Editing an antibody against a T9SS type A sorting domain-containing protein

The target, a T9SS type A sorting domain-containing protein from the FCB group, possibly a single domain of it: MESYAGLTENDLSKITTVPNPFVVSSRFEVGAYGLEKTIQFHFLPPKCTIRIFNISGDLIQTIEHTNETSIDTWNLQSYNGQEVAFGVYFYHVDAQGIGEHIGKMAIIK

The starting antibody Fv, with heavy and light chains each numbered sequentially: VH: QVQLKQSDAELVKPGASVKISCKASGYTSDSYLDHWVKQKPEQGLDWIGYIVPAVDLTKYNEKFKDKVTLTADKSSSTASMHLNSLTSEDSAVYFCKRKHKGIDYWGQGTTLTVSS VL: DILMTQSHKFMSTSVGDRVSITCKASQDVRKFLAWYQQKPGRSPKVLIYSASNRSTGVPDRFTGSGSGTDFTLTISNVQSEDLTDYFCQQDVNEPLTFGVGTKLELK

A model of the two together, with the target as the first chain:
């Protein structure tokens, strides 16, 4: 697979999550967006694989980002559809021909 | 070019412990995961676990949780697998593996022979 | 644990032929499936990742297909160096698991 034009490993360091931390609260249930439990990944390369781990190293979810955009989302559910616990989570981004990136995010009450 | 060089083959007695090392070269990133795999000729491949040095994260296959300890030294780019209380069932070839830019790099393998 | 089954431990073929090696997962692994080649005494080499993408440097004669639970590695125009072991691996869920392999032999 060829690398994406102009992107380097340094560009992957810009990847962030929003919100971080994610605060679970009923006070934010306003409108359609206030009911959705999602975390957005920003500055993604056009194609990559995102793997989310808890602090115990359990693989929680894998997201295959292929839509050629710079944003994708996680609905705070495990691969089995279960709501994830509060805590710190790590994510690994694997971008073919570009490199890798590890970040962290938190879900708190 | 990325290369993973593993330590030499080991011949050990039952009950002993052993350390198998895996040294990476040609790497500039610290955002990597090192996987470890056990291979016995007629039993195929078993995933042992991985280590993520950048965030001090380790994960073990439950099958190996009490047998194996994974460590890493970022300054020397060396990952290590420690096996304890060795038995003949631990005789196998052990591999380290790392993915970089979509390519899987495997060490050459370390043969462990446990014999009385 | 997700069981990866390769139904044929051995397959016979001739140089120049087309052969298909199968792998079945006990649960849906979507496209998180890799194919490896391993020659005797050597470490595995990835041929196909994400079910259908050839790894860098892998010849066009190797083709991966499938999704979900049923996967196929097809080798067209088999070469003598292709007469070795092939196995699949899923990486959707822990523990990561491998098929036991299929050995491709000269007819």
């Amino acid at each position: 697979m060829e690398s994406y034009a102009g992107l380097t490993e340094n560009d992957l360091s810009k990847i962030t999550t929003v919100p971080n931390p994610f605060v679970v609260s009923s006070r934010f249930e306003v409108g359609a967006y206030g009911l959705e439990k999602t975390i957005q990944f920003h500055f993604l390369p056009p194609k990559c694989t995102i793997r989310i781990f808890n602090i115990s190293g359990d693989l929680i979810q894998t997201i295959e980002h292929t839509n050629e955009t710079s944003i994708d989302t996680w609905n705070l559910q495990s691969y089995n559809g279960q709501e994830v616990a509060f805590g710190v989570y790590f994510y690994h981004v694997d971008a073919q021909g570009i490199g890798e990136h590890i970040g962290k995010m938190a879900i708190i009450k | 070019q990325v290369q993973l060089k593993q330590s030499d083959a080991e011949l050990v007695k039952p009950g002993a412990s052993v350390k198998i090392s895996c040294k990476a070269s040609g790497y500039t990133s610290d955002s990597y995961l090192d996987h470890w795999v056990k291979q016995k000729p007629e039993q195929g491949l078993d995933w042992i676990g991985y280590i993520v040095p950048a965030v001090d994260l380790t994960k073990y296959n439950e099958k190996f949780k009490d047998k194996v300890t994974l460590t890493a030294d970022k300054s020397s780019s060396t990952a290590s697998m420690h096996l304890n209380s060795l038995t003949s069932e631990d005789s196998a070839v052990y591999f380290c593996k790392r993915k970089h830019k979509g390519i899987d790099y495997w060490g050459q393998g370390t043969t462990l022979t446990v014999s009385s | 644990d997700i069981l990866m089954t390769q139904s044929h431990k051995f397959m016979s073929t001739s140089v120049g032929d087309r052969v298909s090696i199968t792998c079945k997962a006990s649960q849906d692994v979507r496209k998180f499936l890799a194919w490896y080649q391993q020659k005797p005494g050597r470490s595995p080499k990835v041929l196909i990742y994400s079910a259908s993408n050839r790894s860098t440097g892998v010849p066009d004669r190797f083709t991966g297909s499938g999704s979900g639970t049923d996967f196929t590695l097809t080798i067209s125009n088999v070469q003598s160096e292709d007469l070795t072991d092939y196995f699949c691996q899923q990486d959707v869920n822990e523990p990561l698991t491998f098929g036991v392999g299929t050995k491709l032999e000269l007819k």

All structures and outcomes here are computed predictions, and none comes from an experiment.

Round 1. What happens with valine in place of heavy Lys101? Prediction: the design ranks far lower than the baseline, which is the starting antibody. Lys101 rests against target Gly97 and Ile98, and its backbone hydrogen-bonds to Gly97 and Glu100. The variant cannot be placed reliably on the target, perhaps because the loop needs lysine's length or charge.

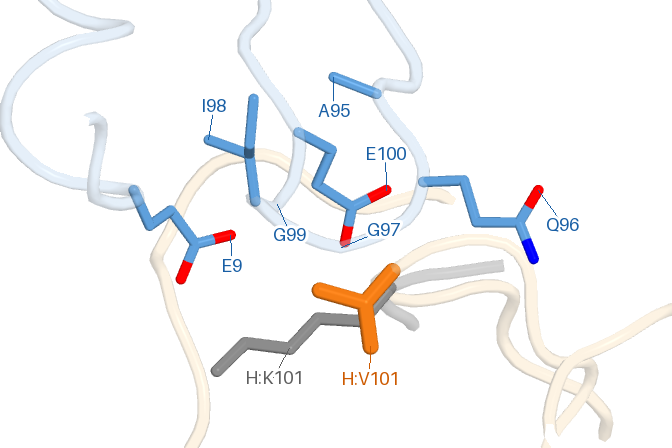
Valine in place of heavy Lys101 near target Gly97, Ile98 and Glu100, with the old side chain gray, the new one orange and target residues blue. The close-ups each come from a single predicted structure, whose polar contacts are dashed; a bond that most other predictions lack is treated as absent in the text.

Round 2. How about asparagine in place of heavy Ser29 and tyrosine in place of heavy Leu57? Prediction: the pair is strongly deleterious. Ser29 hydrogen-bonds to target Glu9, while Leu57 nestles among target Phe53, Ile55, Gly57 and Phe90. No dependable complex emerges. Tyrosine may crowd that greasy patch, though either edit could be responsible.

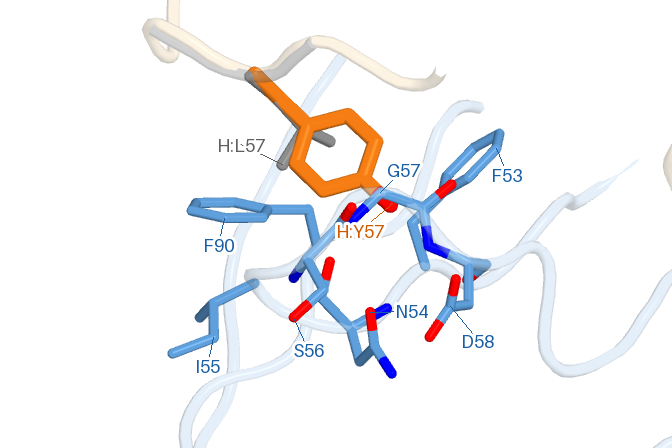
Tyrosine in place of heavy Leu57, overlaid on the baseline pose near target Phe53, Ile55 and Phe90.

Round 3. What follows from asparagine in place of heavy His100 and leucine in place of light Asn93? Prediction: the design ranks much lower. In the baseline, His100 hydrogen-bonds to target Glu100 and Asn93 leans on target Tyr79. The variant's position is too uncertain to show what replaces these contacts.

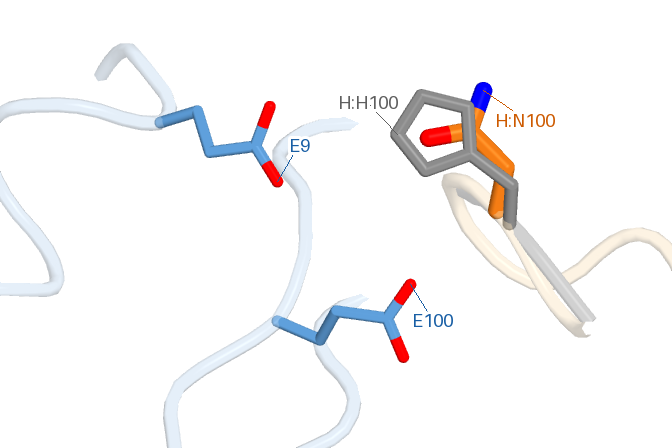
Asparagine in place of heavy His100, with target Glu9 and Glu100.

Round 4. What if leucine stands in place of both heavy His100 and heavy Lys101? Prediction: the modelled interaction gets far weaker, with no trustworthy pose. Both original residues engage target Glu100, so removing a hydrogen-bonding ring and a positive charge plausibly leaves this acidic spot poorly matched.

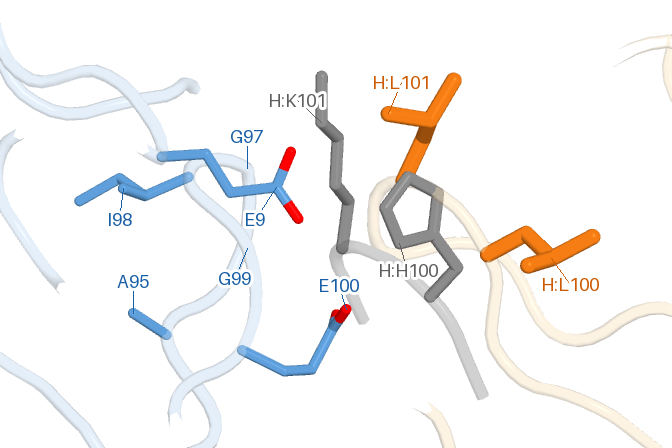
Leucines in place of heavy His100 and Lys101, overlaid on the baseline pose near target Gly97, Ile98 and Glu100.

Round 5. What comes of asparagine in place of heavy Tyr32 and serine in place of heavy Gly102? Prediction: the design ranks far lower and has no settled pose. Tyr32 only grazes target Ile102, and Gly102 skims target Asp94, Gln96 and Glu100. Such faint contacts do not explain the drop, though either residue might help shape its loop.

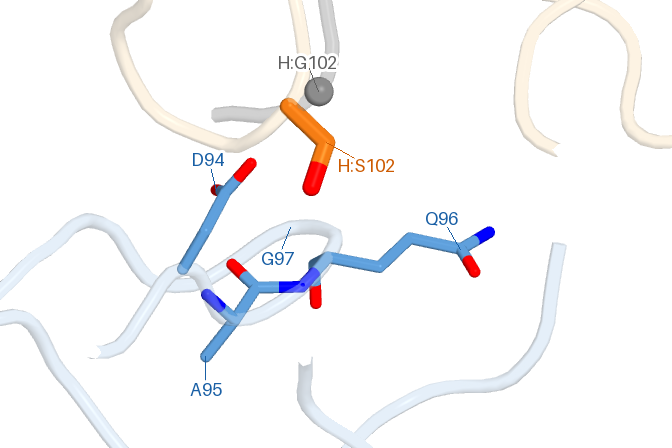
Serine in place of heavy Gly102, near target Asp94, Gln96 and Gly97.

Round 6. What does isoleucine do in place of light Asn93? Prediction: the design ranks far higher and becomes the baseline. Both side chains lie against target Tyr79, and nearby light Glu94 stops pressing on target Asp58. A compact nonpolar group probably suits the tyrosine ring better than an amide does, and less contact between the acids may help too.

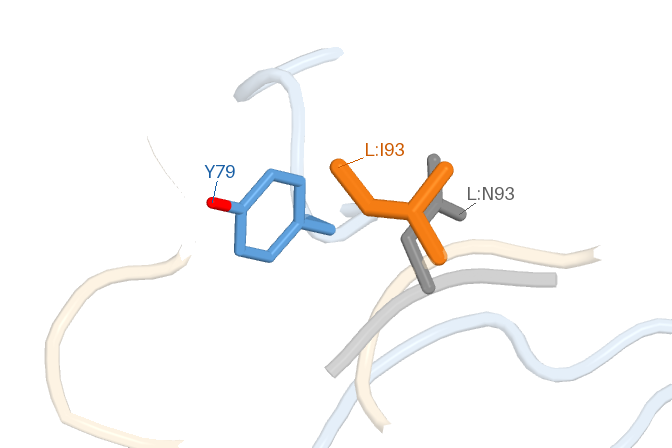
Isoleucine in place of light Asn93, beside target Tyr79.

Round 7. What about lysine in place of heavy Ser31 with phenylalanine in place of light Glu94? Prediction: the pair is beneficial, and both edits join the baseline. Lys31 keeps the backbone hydrogen bond to target His92 and the contacts with Glu100 and Ile102, but leaves His101. Glu94 sat near the like-charged target Asp58 and hydrogen-bonded to the backbone of Leu59, whereas Phe94 lies against target Phe53 and Leu59. Both edits plausibly improve the charge match, but their shares cannot be separated.

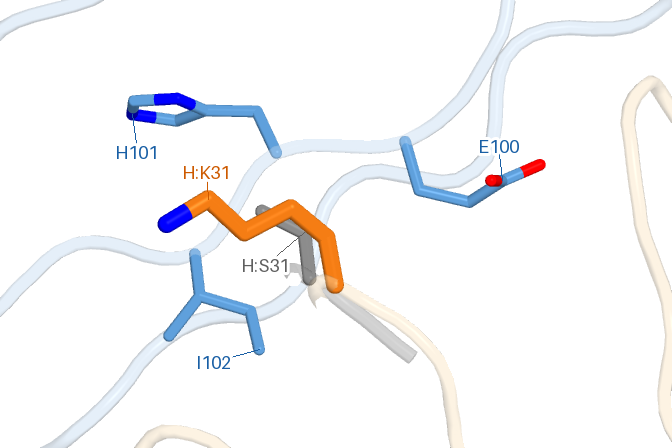
Lysine in place of heavy Ser31, with target Glu100, His101 and Ile102.

Round 8. How does isoleucine fare in place of heavy Thr58? Prediction: the edit is neutral, and the baseline keeps threonine. Either residue merely brushes target Ser56 and Gly57, so the added nonpolar surface probably finds little to cover.

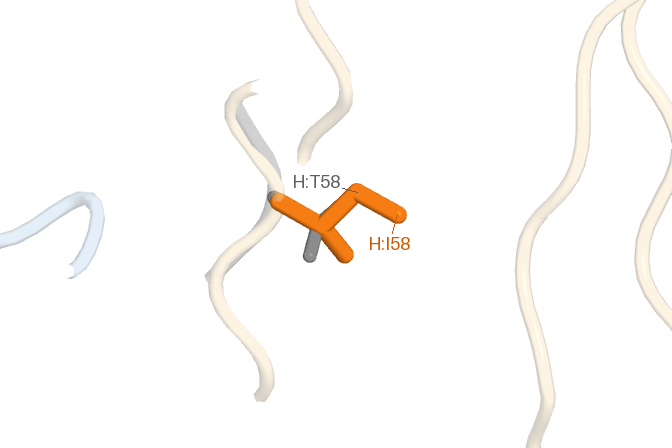
Isoleucine in place of heavy Thr58, with no target residue close enough to draw.

Round 9. What happens with asparagine in place of heavy His100, this time alone? Prediction: binding is predicted to be much weaker. Histidine presses against target Glu100 and hydrogen-bonds to it, while the shorter asparagine scarcely reaches it. The loop gains contacts with target Gly99 and Asp94, but heavy Tyr27 and Ser29 lose hydrogen bonds, and light Asp91 loses its salt bridge to target Arg51. This edit could account for round 3 without implicating light Leu93.

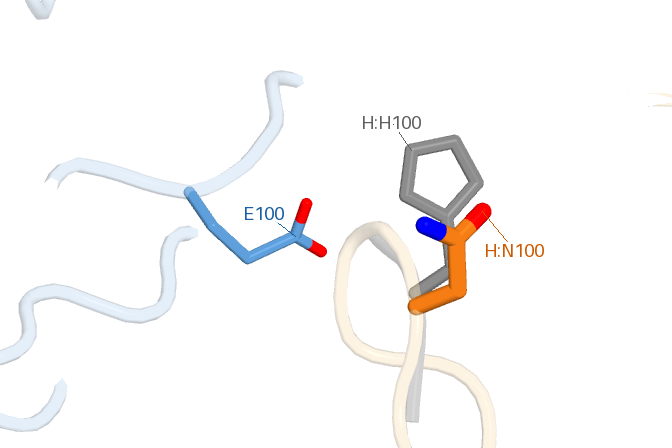
Asparagine in place of heavy His100, beside target Glu100.

Round 10. What is the effect of asparagine in place of heavy Asp34 and glutamate in place of heavy Asp104? Prediction: the design ranks higher, and both edits carry forward. Neither position touches the target steadily, before or after. Elsewhere, heavy Tyr27 and Ser29 lose hydrogen bonds to target Glu100 and Glu9, so the contacts do not explain the gain. An indirect effect on loop shape or overall charge is possible.

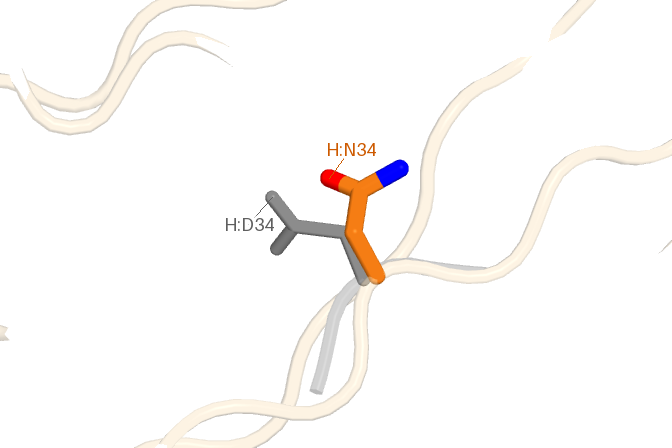
Asparagine in place of heavy Asp34, with no target residue near enough to show.

Round 11. What results from isoleucine in place of heavy Ala54 and phenylalanine in place of light Ile93? Prediction: the pair is highly deleterious. Ala54 sits at the fringe of target Ile102, and Ile93 rests on target Tyr79. Both edits add bulk, which may spoil the fit, but the model finds no reliable arrangement to inspect.

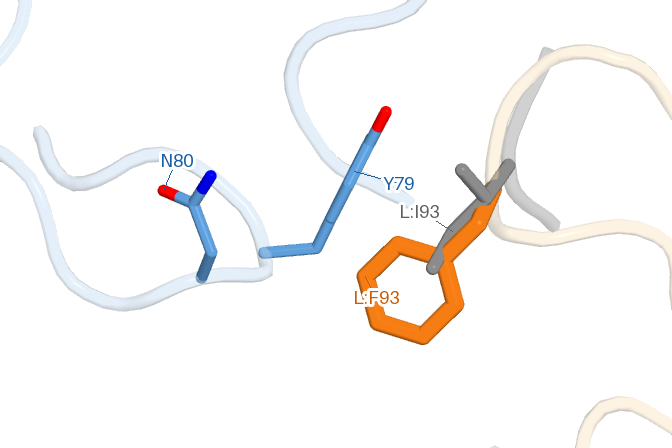
Phenylalanine in place of light Ile93, near target Tyr79 and Asn80.

Round 12. And phenylalanine in place of light Ile93 with methionine in place of light Asp28? Prediction: the design ranks far below the baseline. Phe93 still meets target Tyr79 and also reaches Asn80, but Met28 loses the backbone hydrogen bond that Asp28 made to Tyr79. Light Arg30's hydrogen bond to target Gln61 goes too, as does light Phe94's contact with target Phe53. Phe93 is suspect after both rounds, though neither isolates it.

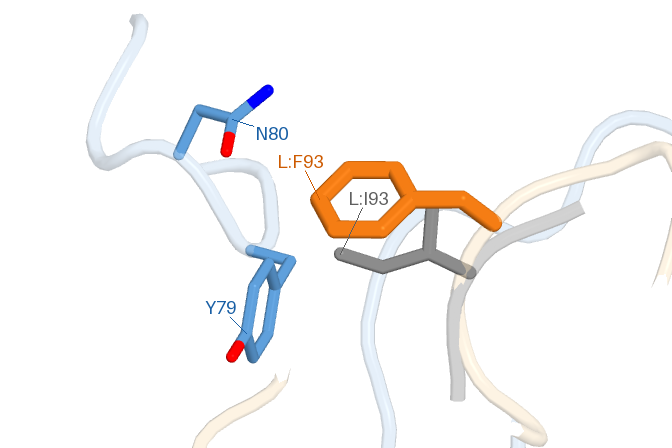
Phenylalanine in place of light Ile93, with target Tyr79 and Asn80.

Round 13. What does glutamate do in place of heavy Lys31? Prediction: the modelled interaction gets much weaker. The backbone hydrogen bond to target His92 and the contact with Ile102 survive, but the side chain leaves target Glu100 for His101. Heavy Leu33 also slips off target Phe53. Repulsion from Glu100 is a likely cause, since neutral serine and positive lysine both sit against it.

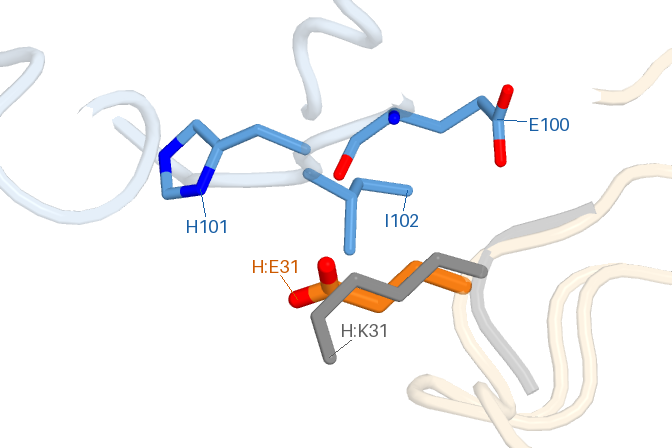
Glutamate in place of heavy Lys31, near target Glu100, His101 and Ile102.

Round 14. How do phenylalanine in place of heavy Leu33 and valine in place of heavy Ala54 fare? Prediction: the ranking is far lower. Phe33 touches target Phe53 and His92 as leucine did, and Val54 still only grazes target Ile102. Light Asp91 regains its salt bridge to target Arg51, but heavy Lys31 loses hold of target His92 and Glu100, and heavy Leu57 leaves Phe53. The extra bulk may push these neighbors out of position.

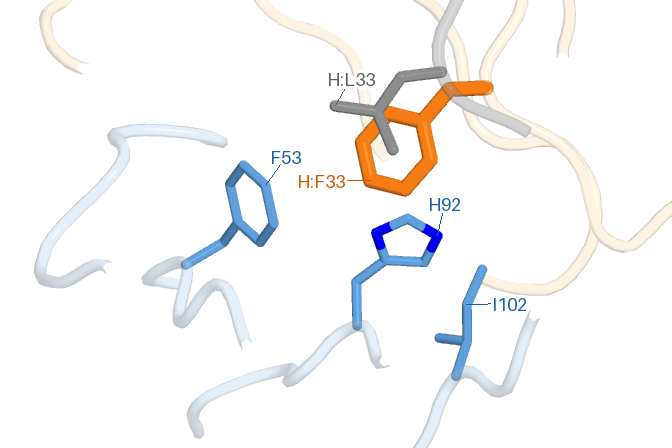
Phenylalanine in place of heavy Leu33, with target Phe53, His92 and Ile102.

Round 15. What about phenylalanine in place of heavy Tyr50 and lysine in place of heavy Leu57? Prediction: the pair is strongly deleterious, leaving no credible pose. Tyr50 lies against target Phe53 and hydrogen-bonds to the backbone of Gly57, and phenylalanine lacks its hydroxyl. Lysine brings a charge to the nonpolar patch of target Phe53, Ile55 and Phe90. Either could be costly.

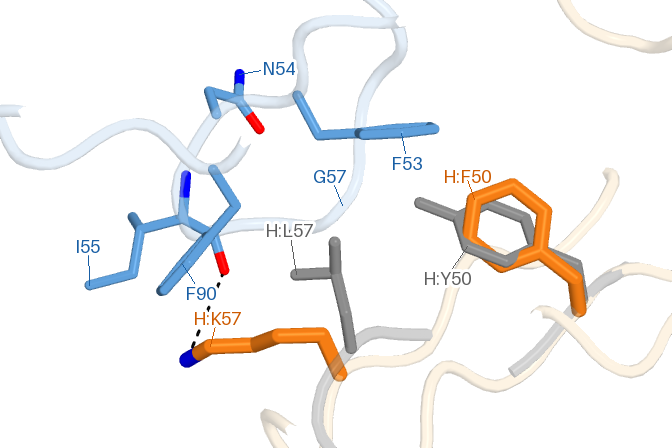
Phenylalanine in place of heavy Tyr50 and lysine in place of heavy Leu57, near target Phe53, Ile55, Gly57 and Phe90.

Round 16. What changes with isoleucine in place of light Phe94? Prediction: the ranking is about level, and phenylalanine stays. Isoleucine keeps target Leu59 but gives up Phe53. Meanwhile heavy Tyr50 gains a hydrogen bond to the backbone of Leu59, and heavy Lys59 settles against target Asp58, which may compensate. An aromatic ring seems optional here.

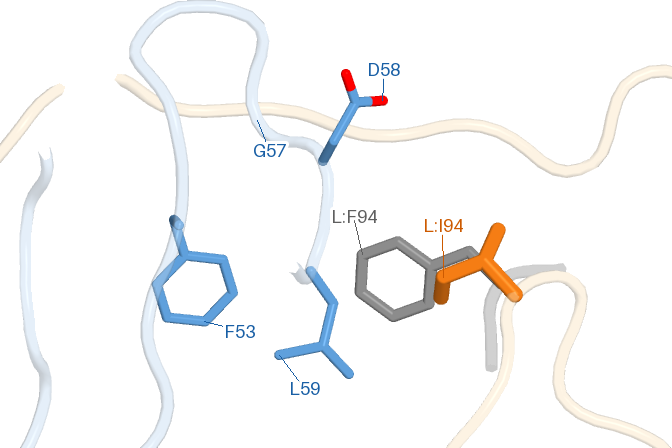
Isoleucine in place of light Phe94, near target Phe53, Asp58 and Leu59.

Round 17. What if isoleucine in place of light Phe94 comes with tyrosine in place of heavy His100? Prediction: the design ranks much lower. Ile94 again keeps target Leu59 and loses Phe53, while Tyr100 hardly meets target Glu100 and forms no hydrogen bond to it. Since Ile94 alone is neutral, tyrosine is the likely cause. Both a smaller and a larger polar side chain thus miss the bond that histidine makes.

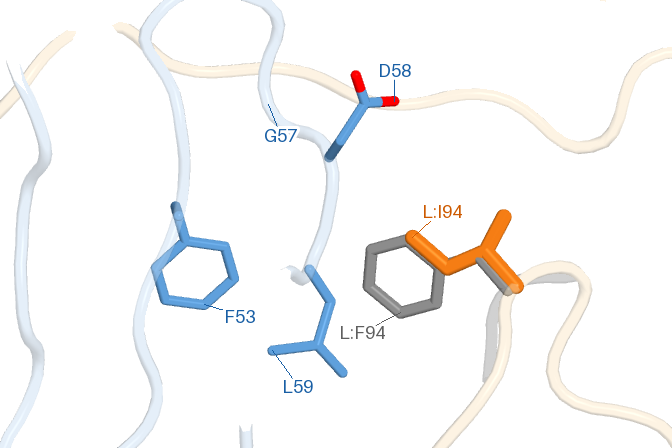
Isoleucine in place of light Phe94, with target Phe53, Gly57 and Leu59.

Round 18. What follows from phenylalanine in place of light Arg30 and arginine in place of light Ser50? Prediction: predicted binding is far weaker. Arg30 hydrogen-bonds to target Gln61, the backbone of Thr62 and, through its own backbone, Tyr79. Phe30 lies against target Tyr79 and Asn80 without those bonds. Arg50 replaces serine's hydrogen bond to target Glu64 with a salt bridge. That looks favorable, so the loss of Arg30's network is the likelier cause, though the edits are not tested apart.

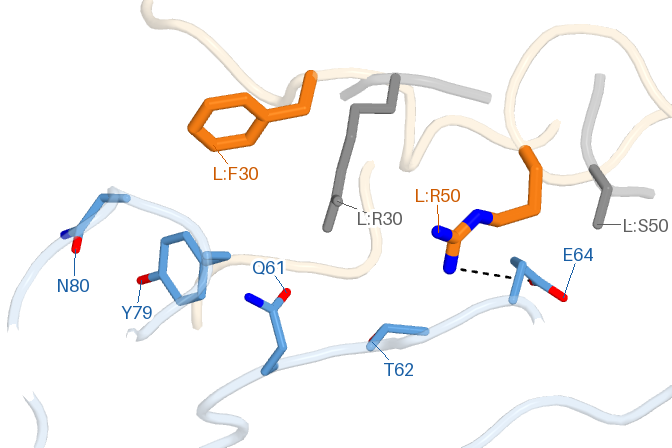
Phenylalanine in place of light Arg30 and arginine in place of light Ser50, near target Gln61, Thr62, Glu64 and Tyr79.

The best design is the baseline from round 10, which ranks far higher than the start and has a confidently modelled interface. It carries heavy Lys31, Asn34 and Glu104, and light Ile93 and Phe94.

Its sequence: VH: QVQLKQSDAELVKPGASVKISCKASGYTSDKYLNHWVKQKPEQGLDWIGYIVPAVDLTKYNEKFKDKVTLTADKSSSTASMHLNSLTSEDSAVYFCKRKHKGIEYWGQGTTLTVSS VL: DILMTQSHKFMSTSVGDRVSITCKASQDVRKFLAWYQQKPGRSPKVLIYSASNRSTGVPDRFTGSGSGTDFTLTISNVQSEDLTDYFCQQDVIFPLTFGVGTKLELK

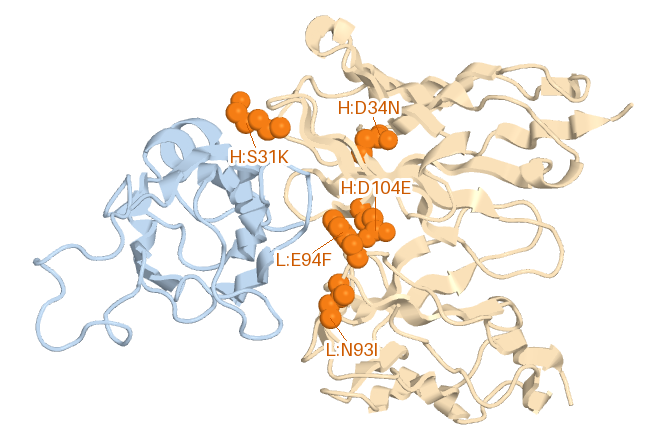
The whole final complex, with the target pale blue, the binder pale orange and side chains that differ from the start as orange spheres.

What does this target want from a binder? Around target Asp94 and Glu100, the predictions favor basic and hydrogen-bonding partners: histidine at heavy 100, lysine at heavy 31 and 101, and heavy Lys99 in a salt bridge with Asp94. Over target Phe53, Ile55 and Phe90, they favor the moderately sized nonpolar heavy Leu33, Val55 and Leu57, bordered by heavy Tyr50 bonding to target Gly57 and heavy Lys59 pairing with target Asp58.

On the light chain, they favor isoleucine at 93 against target Tyr79, and phenylalanine or isoleucine at 94 against target Leu59. The best design also retains the hydrogen bonds of light Asp28, Arg30 and Ser50. Heavy Asn34 and Glu104 are favored as a pair, without an evident reason.

The clearest things to avoid, according to the predictions, are glutamate at heavy 31, valine at heavy 101 and replacing heavy His100. Extra bulk at heavy 33, 54 and 57 or light 93 also looks risky, although that evidence comes only from paired edits.